# An antibody Fv against a LAGLIDADG homing endonuclease domain

The surface this antibody covered had two parts: one side of a helix, and neighbouring β-strands offering exposed backbone, tyrosine rings and lysine side chains. It belonged to a homing endonuclease LAGLIDADG domain-containing protein from Bacillaceae. All structures and binding changes described here were computed, and none was measured in the laboratory.

Target sequence: MLKSWEAAYVAGIIDGEGTISFKNIDSKGKRNPVIAITSSDLKMLVFIQSLLSGSLSSKKMMISGQPTYIYTIEIKQKETIREALSQIQQFLRADHKKEEVERVLENFSSDSNRNILRPKQPASNMFLMEKAY

Starting Fv: VH: EVQLVESGGGLVQPGGSLRLSCAASGYTFTNYDMNWVRQAPGKGLEWMGWIHTELDVAIYADSVKGRFTFSLDTSKSTAYLQMNSLRAEDTAVYYCARADQSQPPDYWGQGTLVTVSS VL: DIQMTQSPSSLSASVGDRVTITCKASQNIDDRLAWYQQKPGKAPKALIYSASSLESGVPYRFSGSGSGTDFTLTISSLQPEDFATYYCQQYGVFPWTFGQGTKVEIK

The predicted pose of the binder on its target:
Amino acid sequence: MLKSWEAAYVAGIIDGEGTISFKNIDSKGKRNPVIAITSSDLKMLVFIQSLLSGSLSSKKMMISGQPTYIYTIEIKQKETIREALSQIQQFLRADHKKEEVERVLENFSSDSNRNILRPKQPASNMFLMEKAY
Amino acid sequence: EVQLVESGGGLVQPGGSLRLSCAASGYTFTNYDMNWVRQAPGKGLEWMGWIHTELDVAIYADSVKGRFTFSLDTSKSTAYLQMNSLRAEDTAVYYCARADQSQPPDYWGQGTLVTVSS
Amino acid sequence: DIQMTQSPSSLSASVGDRVTITCKASQNIDDRLAWYQQKPGKAPKALIYSASSLESGVPYRFSGSGSGTDFTLTISSLQPEDFATYYCQQYGVFPWTFGQGTKVEIK
Repeated sequence: MLKSWEAAYVAGIIDGEGTISFKNIDSKGKRNPVIAITSSDLKMLVFIQSLLSGSLSSKKMMISGQPTYIYTIEIKQKETIREALSQIQQFLRADHKKEEVERVLENFSSDSNRNILRPKQPASNMFLMEKAY
Repeated sequence: EVQLVESGGGLVQPGGSLRLSCAASGYTFTNYDMNWVRQAPGKGLEWMGWIHTELDVAIYADSVKGRFTFSLDTSKSTAYLQMNSLRAEDTAVYYCARADQSQPPDYWGQGTLVTVSS
Repeated sequence: DIQMTQSPSSLSASVGDRVTITCKASQNIDDRLAWYQQKPGKAPKALIYSASSLESGVPYRFSGSGSGTDFTLTISSLQPEDFATYYCQQYGVFPWTFGQGTKVEIK
């Protein structure tokens, strides 16, 4: 259970850097939602993990000959996603993100729906569109 | 030459505490992460966790989370492992192991034995 | 947590034999797999990273292959100094995990 300031913080991060995708294909071929946050800020992601759990991974990239480390937290458990999105929904400010989250939450209400619609935009473009508004 | 020297191992009673040190030399300490790995007698390797030496941020394996704490003294190029509430199953050789960030260990210390027995 | 399963748990072989050790991950780890050699009373020694990249100073008779969930360490012609225990390790998802080890013994 998130405190309101924790939910607002997570909502702000999801607005700016979060993606929701249906990449998680289970053993039966069903596509399930995944919340992913990718950042170079490890301390922020460790804090998000303390609030939402989730799996943390890292990737080394070479940019201009310098190693750069990118971290990703992924939340894949259906109930965890439902609880997190339900708690942060009221604090989202980006309209496209609000619509996306509403759609995901509606699909949890319909347990018979195995093919959840995917977001139209790739994750990398959401950040730029939110800033441009 | 890269060197990692663990110290501080010994005999401790159940419920006790012990602090291990890992003194690093031969490289820039904050350019590499430090891993802690243990091996019970006659058993395999168990990753215990990892600490980012520049950011001072740690990730722990579930088996030690809450009881063990990683820390650093970058002025001494030294990593520490504080072990509390020790149990018999914590008896092992404890290794520190250096790694480039997000990479597996490339250099290991020789290990220090911790025995938890009454 | 990602479970790493090595096969076989032990094997006996002669000098000159080709030895193959497998490691299976419980979920996809791409190429984020390392191999280690450990002799009794010694610290592990890094052999391979990124599934197939040989560490500096490791003899060319060692090679690694695989991606995703299935990985293999091969010793093309076993030497007397290769009798040891070998471990795989995934480093794709925290917590990082080791396989249970494969002991290679003289026949």

Residues are numbered sequentially along each chain, without an antibody numbering scheme. The target's helix contributed L42, K43 and V46, and its strands contributed S55 through K60, Y69 and Y71. Each variant was made from the best design so far and compared with it.

## 1. Heavy-chain I59L and S102G

The model indicated that heavy-chain I59L and S102G together weakened the interface. I59, in CDR-H2, had rested against target L56, while S102, in CDR-H3, had hydrogen-bonded to target S58 and touched Y69. The variant could not be placed reliably, so neither the reshaped hydrophobe nor the more flexible glycine could be singled out.

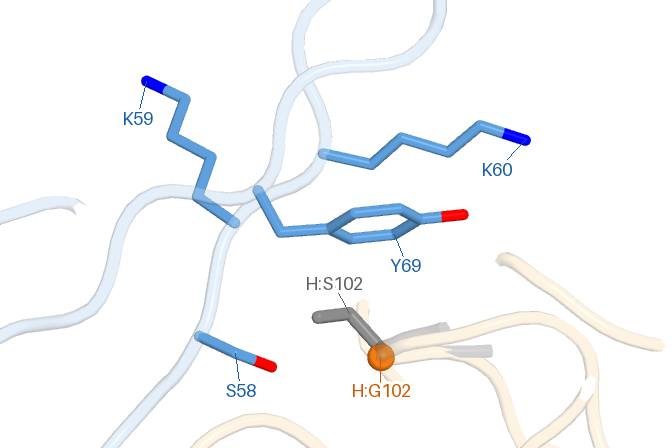
Heavy-chain S102G near target S58, K59, K60 and Y69, with the old side chain gray, the new one orange and target residues blue. Dashes in these pictures mark polar contacts in a single prediction; the discussion ignores those that don't recur across predictions.

## 2. Heavy-chain V57I and D100G

Taken together, heavy-chain V57I and D100G appeared to disfavor predicted binding. V57, in CDR-H2, had leaned on target L42 and K43. D100, in CDR-H3, had formed a salt bridge with target K60 and a hydrogen bond with Y69. Glycine can do neither with a side chain, a plausible cost, although the pose was uncertain and the swaps were not separated.

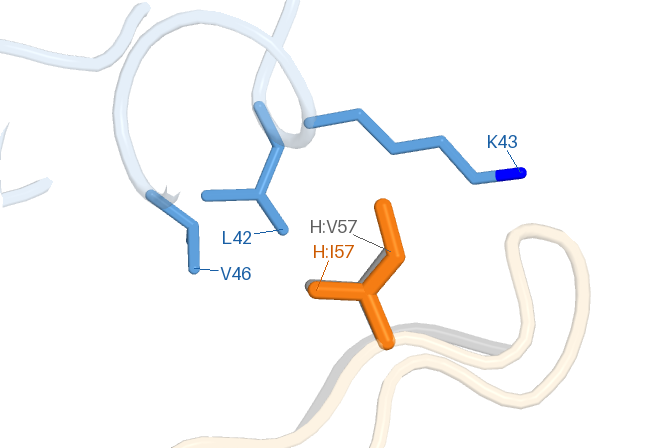
Heavy-chain V57I, laid onto the earlier pose, beside target L42, K43 and V46.

## 3. Heavy-chain Q103L

With heavy-chain Q103L in place, the Fv was predicted to bind worse. This CDR-H3 glutamine had only grazed target K60, and the variant had no dependable pose. A polar amide may suit a lysine's surroundings better than leucine does, but so faint a contact explained little.

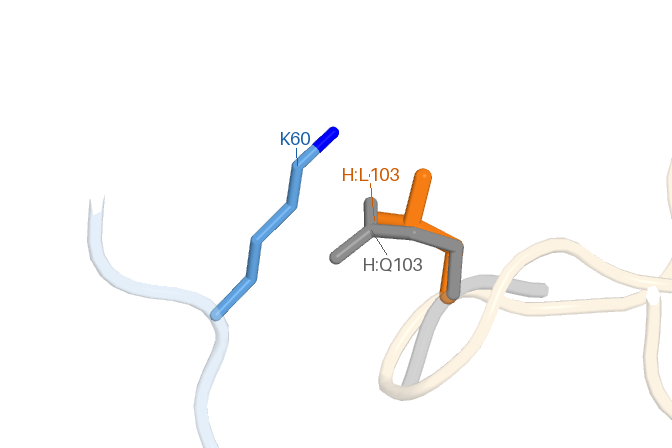
Heavy-chain Q103L beside target K60.

## 4. Heavy-chain Q101M

According to the model, heavy-chain Q101M weakened the interface and left the binding arrangement unresolved. Q101, in CDR-H3, had lain against target Y69. Methionine has similar reach but lacks the amide, which suggested that nonpolar contact alone was insufficient here.

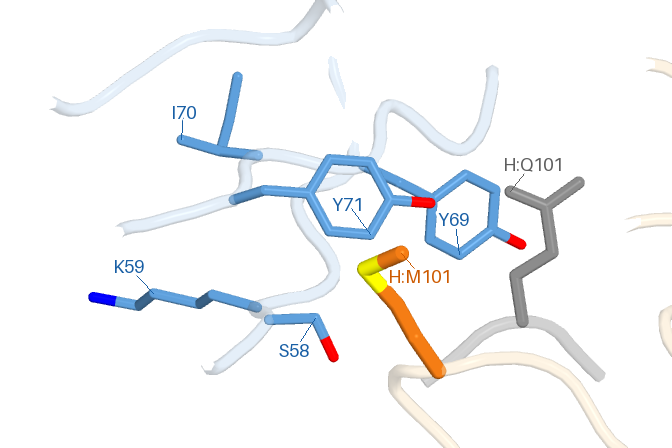
Heavy-chain Q101M, laid onto the earlier pose, near target S58, Y69 and Y71.

## 5. Heavy-chain H52I

On its own, heavy-chain H52I appeared to disfavor modelled binding. The CDR-H2 histidine had touched target L42. Isoleucine might seem a natural partner for leucine, yet no convincing complex emerged. Its branched shape may have fitted poorly where a flat, polar ring had been.

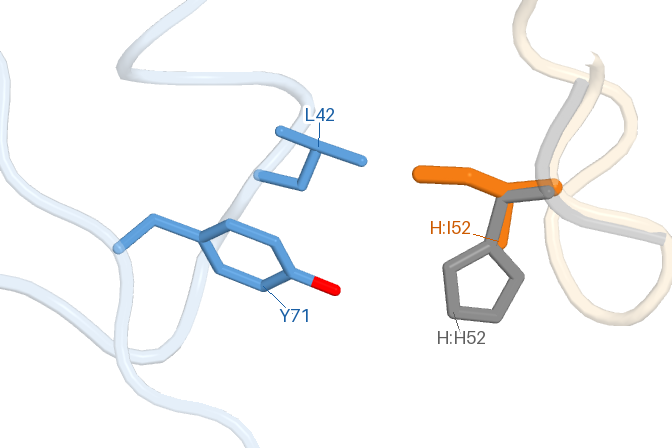
Heavy-chain H52I, laid onto the earlier pose, near target L42 and Y71.

## 6. Heavy-chain D100E and S102T, light-chain F94A

Carrying heavy-chain D100E and S102T with light-chain F94A, the Fv was expected to bind worse. The heavy-chain swaps kept the acid that had met target K60 and the hydroxyl that had met S58. The light-chain swap removed the CDR-L3 ring that had covered target L56. That was the most drastic chemical change, but with an uncertain pose its share of the loss was unknown.

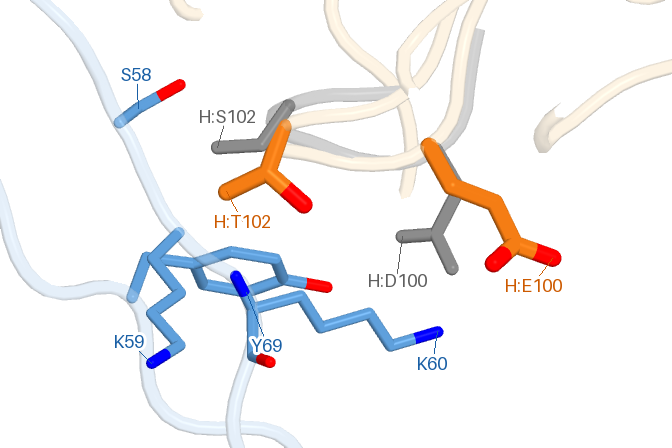
Heavy-chain S102T and D100E, laid onto the earlier pose, near target S58, K60 and Y69.

## 7. Light-chain F94L

The model found that light-chain F94L weakened the interface. F94 had both packed against target L56 and shared a backbone hydrogen bond with it. Leucine could in principle keep that bond, yet the variant had no reliable placement, suggesting that the broad aromatic ring mattered. After this variant, the starting Fv was still the best design so far.

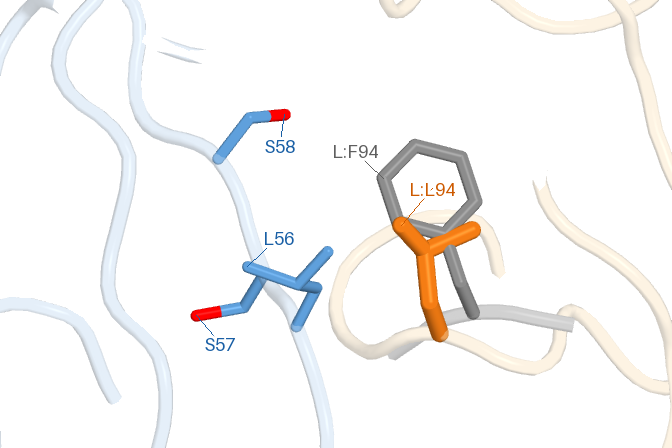
Light-chain F94L beside target L56, S57 and S58.

## 8. Heavy-chain Q101E and S102A, light-chain G92R

As a group, heavy-chain Q101E and S102A with light-chain G92R appeared to favor predicted binding, and all were carried forward. Heavy-chain E101 stayed against target Y69 and added a hydrogen bond to Y71. A102 also stayed against Y69, but gave up the serine's bond to target S58.

The light chain now engaged S58 instead. R92, in CDR-L3, paired backbone to backbone with it, where glycine had scarcely made contact, and R32, in CDR-L1, also bonded to its backbone. Heavy-chain I59 reached target V46, while D100 lost its salt bridge to target K60. Better pairing with the strand may have outweighed that loss, though no single swap could be credited.

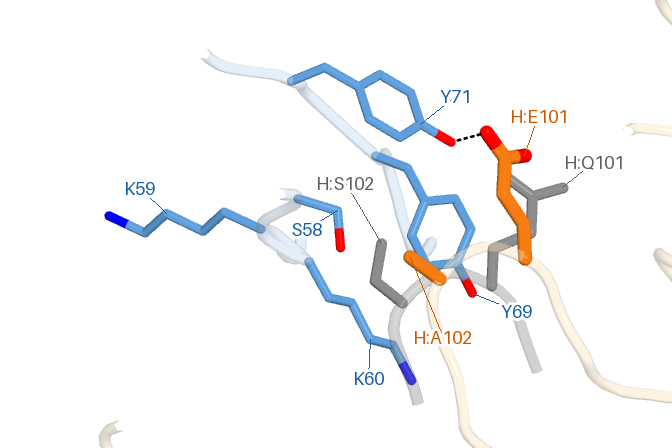
Heavy-chain S102A and Q101E near target S58, K60, Y69 and Y71.

## 9. Heavy-chain D100E

With heavy-chain D100E in place, the Fv was predicted to bind better, and the swap was kept. The aspartate had been left with its hydrogen bond to target Y69. Glutamate restored the salt bridge to target K60, probably because of its longer reach. Light-chain F94 also gained contact with target S58, while heavy-chain A102 left Y69. The same swap had been part of variant 6, where its companions or the different background may have masked its value.

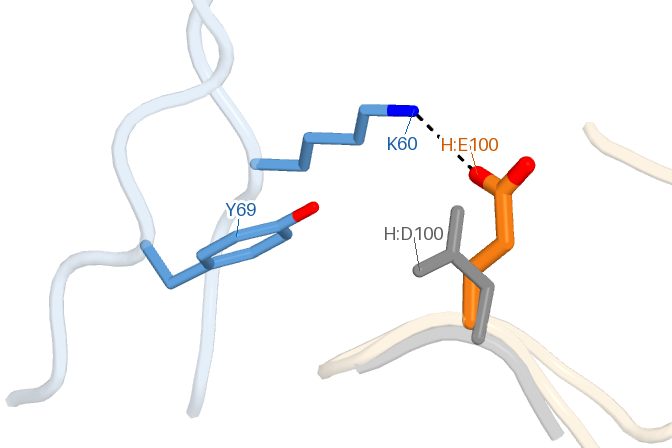
Heavy-chain D100E beside target K60 and Y69.

## 10. Heavy-chain A58L and I59L, light-chain F94L

In the model, heavy-chain A58L and I59L with light-chain F94L greatly weakened the interface, leaving no trustworthy pose. In CDR-H2, A58 had just brushed target V46, and I59 had touched L56. Light-chain F94 had by now spread across target L56, S58 and Y71. Losing that ring was a likely contributor, given variant 7, but the other leucines may have added to the cost.

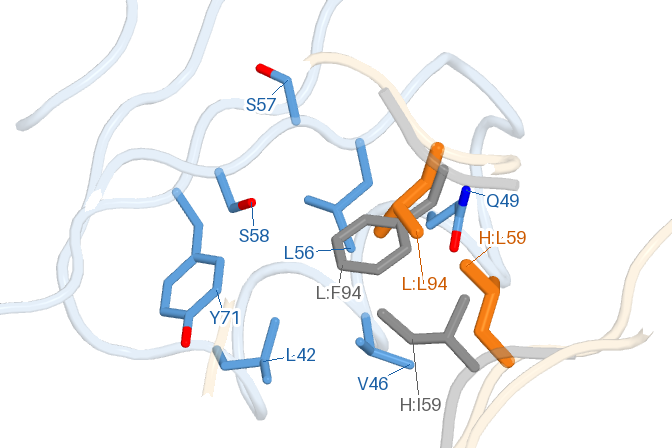
Light-chain F94L and heavy-chain I59L near target V46, L56, S58 and Y71.

## 11. Heavy-chain H52F, light-chain V93S

Together, heavy-chain H52F and light-chain V93S appeared to strongly disfavor computed binding. H52 had met target L42, while V93, in CDR-L3, had skimmed target S55, L56 and S57. Phenylalanine retained a ring but, like isoleucine earlier, lacked histidine's polar nitrogens. The complex was too uncertain to show whether that or the serine was responsible.

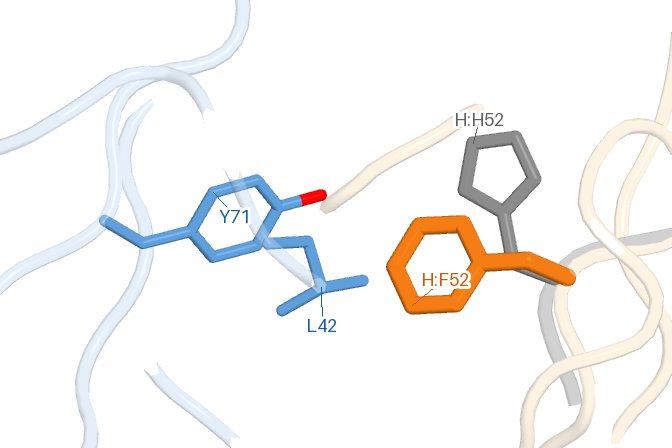
Heavy-chain H52F, laid onto the earlier pose, near target L42 and Y71.

## 12. Heavy-chain V57L and E101Q

With heavy-chain V57L and E101Q, the Fv was expected to bind better, and both swaps were retained. L57 covered the same target residues as valine had: L42, K43 and V46. The restored Q101 kept the hydrogen bond to target Y71, so that bond did not require a charge.

The pose shifted. Heavy-chain E100 settled against target K60 and A102 against S58 and K59, while H52 left target L42. The larger leucine may have seated the Fv better on the helix, but its effect was not isolated.

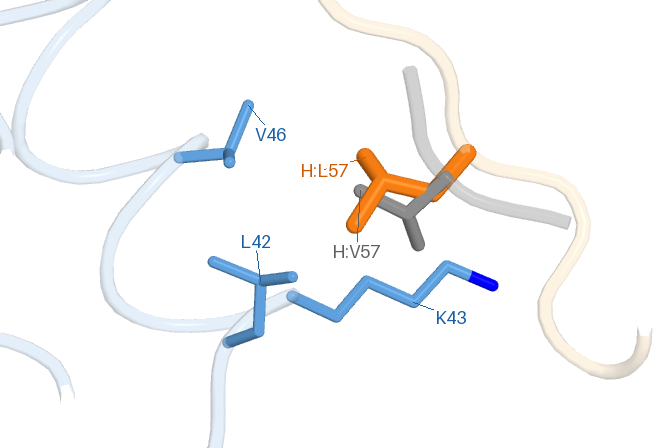
Heavy-chain V57L against target L42, K43 and V46.

## 13. Heavy-chain A102Y, light-chain Y91S

The model indicated that heavy-chain A102Y and light-chain Y91S sharply weakened the interface. A102 had sat against target S58 and K59, where tyrosine may have been too bulky. Y91, in CDR-L3, had hardly reached target S58, but its ring may have supported the loops. With no credible pose, both explanations remained tentative.

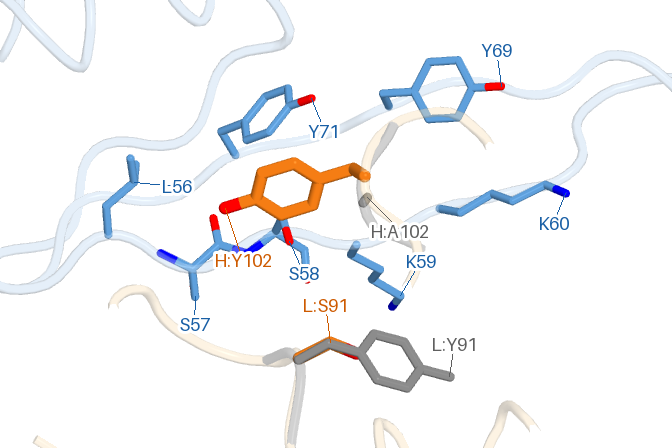
Heavy-chain A102Y and light-chain Y91S, laid onto the earlier pose, near target S58, K59, K60 and Y69.

## 14. Light-chain Y91D and V93F

As a pair, light-chain Y91D and V93F appeared to disfavor predicted binding and were dropped. D91 remained marginal to target S58, while F93 made firmer contact with S57. The Fv shifted and gained contacts with target V46, S58 and Y69, but heavy-chain E100 lost both its salt bridge to target K60 and its hydrogen bond to Y69. The added contacts apparently did not repay the loss of that polar anchor.

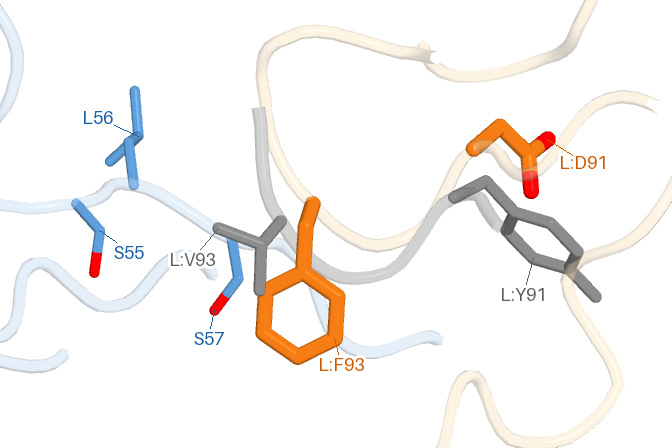
Light-chain V93F and Y91D near target S55, L56 and S57.

## 15. Light-chain R32Q

With light-chain R32Q in place, the Fv was predicted to bind better, and the swap was carried forward. The arginine had bonded to the backbone of target S58 while lying against K59. Glutamine kept the bond without putting a positive charge beside that lysine, a plausible reason for the gain. As the pose adjusted, light-chain R92 added a hydrogen bond to the S58 backbone. Heavy-chain Q101 gained packing against target Y71, and A102 drew away from S58.

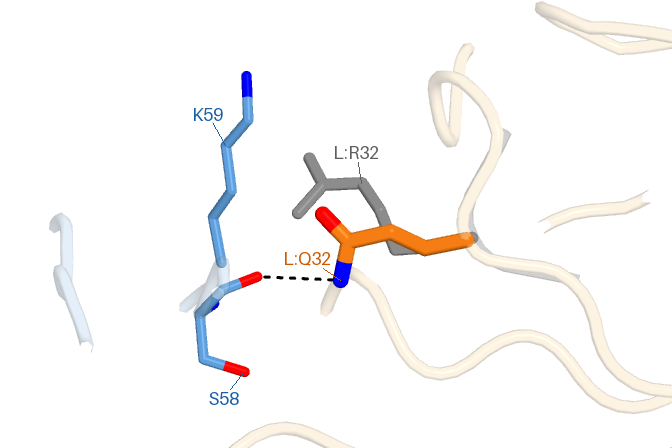
Light-chain R32Q beside target S58 and K59.

## 16. Light-chain R92D

According to the model, light-chain R92D left the interface about as strong as before, so it was not adopted. Aspartate preserved the backbone pairing with target S58 but lost arginine's side-chain bond. Light-chain D30 gained a salt bridge to target K59, light-chain F94 touched target S57, and heavy-chain A102 returned to S58. These gains may have offset the loss, with the shared backbone bond making a charge reversal tolerable.

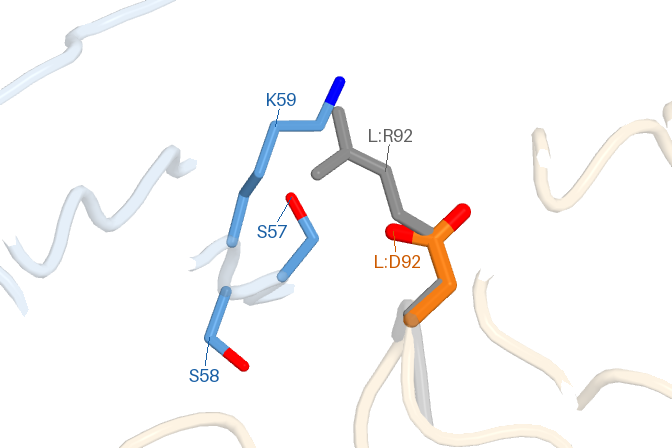
Light-chain R92D near target S57, S58 and K59.

## 17. Heavy-chain Q101P, light-chain Q32R and R92D

Combined, heavy-chain Q101P with light-chain Q32R and R92D appeared to disfavor modelled binding, and the set was discarded. Heavy-chain P101 still touched target Y69 and Y71 and made a backbone hydrogen bond to S58, but lost the bond to Y71. Light-chain D92 moved its backbone pairing from target S58 to L56, touched S55 and formed a salt bridge with K76. Light-chain R32 lost the bond to S58 and sat near that same lysine. Repulsion and the altered strand pairing were possible causes, but could not be disentangled.

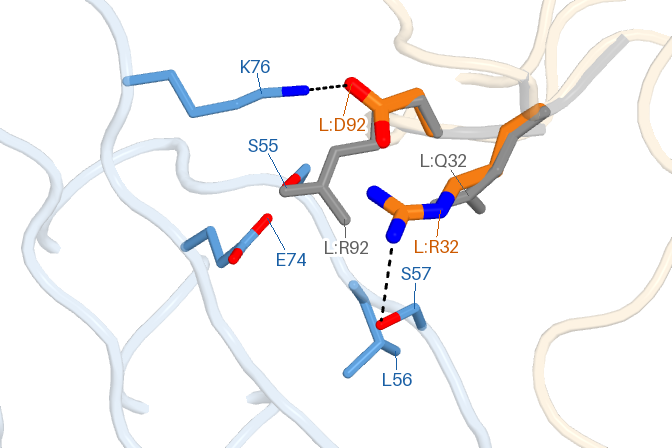
Light-chain R92D and Q32R near target S55, L56, S57, E74 and K76, with the old binder laid onto the new pose.

## What this target wants from a binder

Variant 15 was the best overall, with a confidently modelled interface and far better predicted binding than the start. It carried heavy-chain V57L, D100E and S102A with light-chain R32Q and G92R.

Final Fv: VH: EVQLVESGGGLVQPGGSLRLSCAASGYTFTNYDMNWVRQAPGKGLEWMGWIHTELDLAIYADSVKGRFTFSLDTSKSTAYLQMNSLRAEDTAVYYCARAEQAQPPDYWGQGTLVTVSS VL: DIQMTQSPSSLSASVGDRVTITCKASQNIDDQLAWYQQKPGKAPKALIYSASSLESGVPYRFSGSGSGTDFTLTISSLQPEDFATYYCQQYRVFPWTFGQGTKVEIK

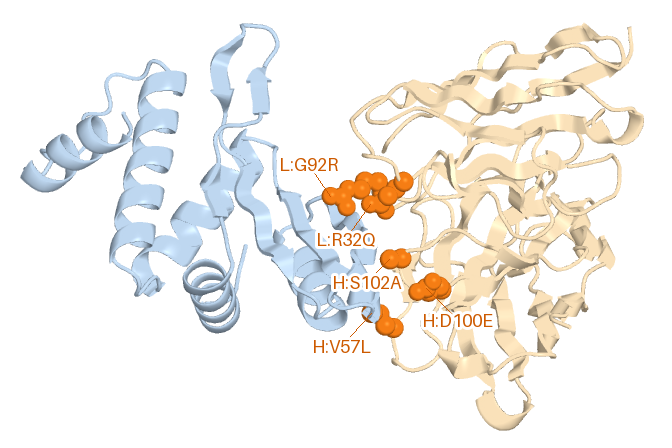
The final complex, with the target pale blue, the binder pale orange and side chains that differ from the start shown as orange spheres.

At the helix, the predictions favored hydrophobic cover, with heavy-chain W50 on target L42 and L57 across L42, K43 and V46. On the strands, they favored a long acid at heavy-chain 100 for target K60 and Y69, and a hydrogen-bonding side chain at 101 for Y71. A small residue at heavy-chain 102 accompanied every gain, although it was never tested alone.

From the light chain, they favored an aromatic ring at 94 over target L56 and S58, and a neutral hydrogen-bond donor at 32. Backbone pairing ran from light-chain 94 to target L56 and from 92 to S58, with either arginine or aspartate tolerated at 92.

The predictions argued against shrinking light-chain F94, placing a positive charge at light-chain 32 near the target's lysines, or accepting extra packing at the expense of the K60 salt bridge. They also discouraged the nonpolar replacements tried at heavy-chain H52, Q101 and Q103, even where the original contact had looked modest.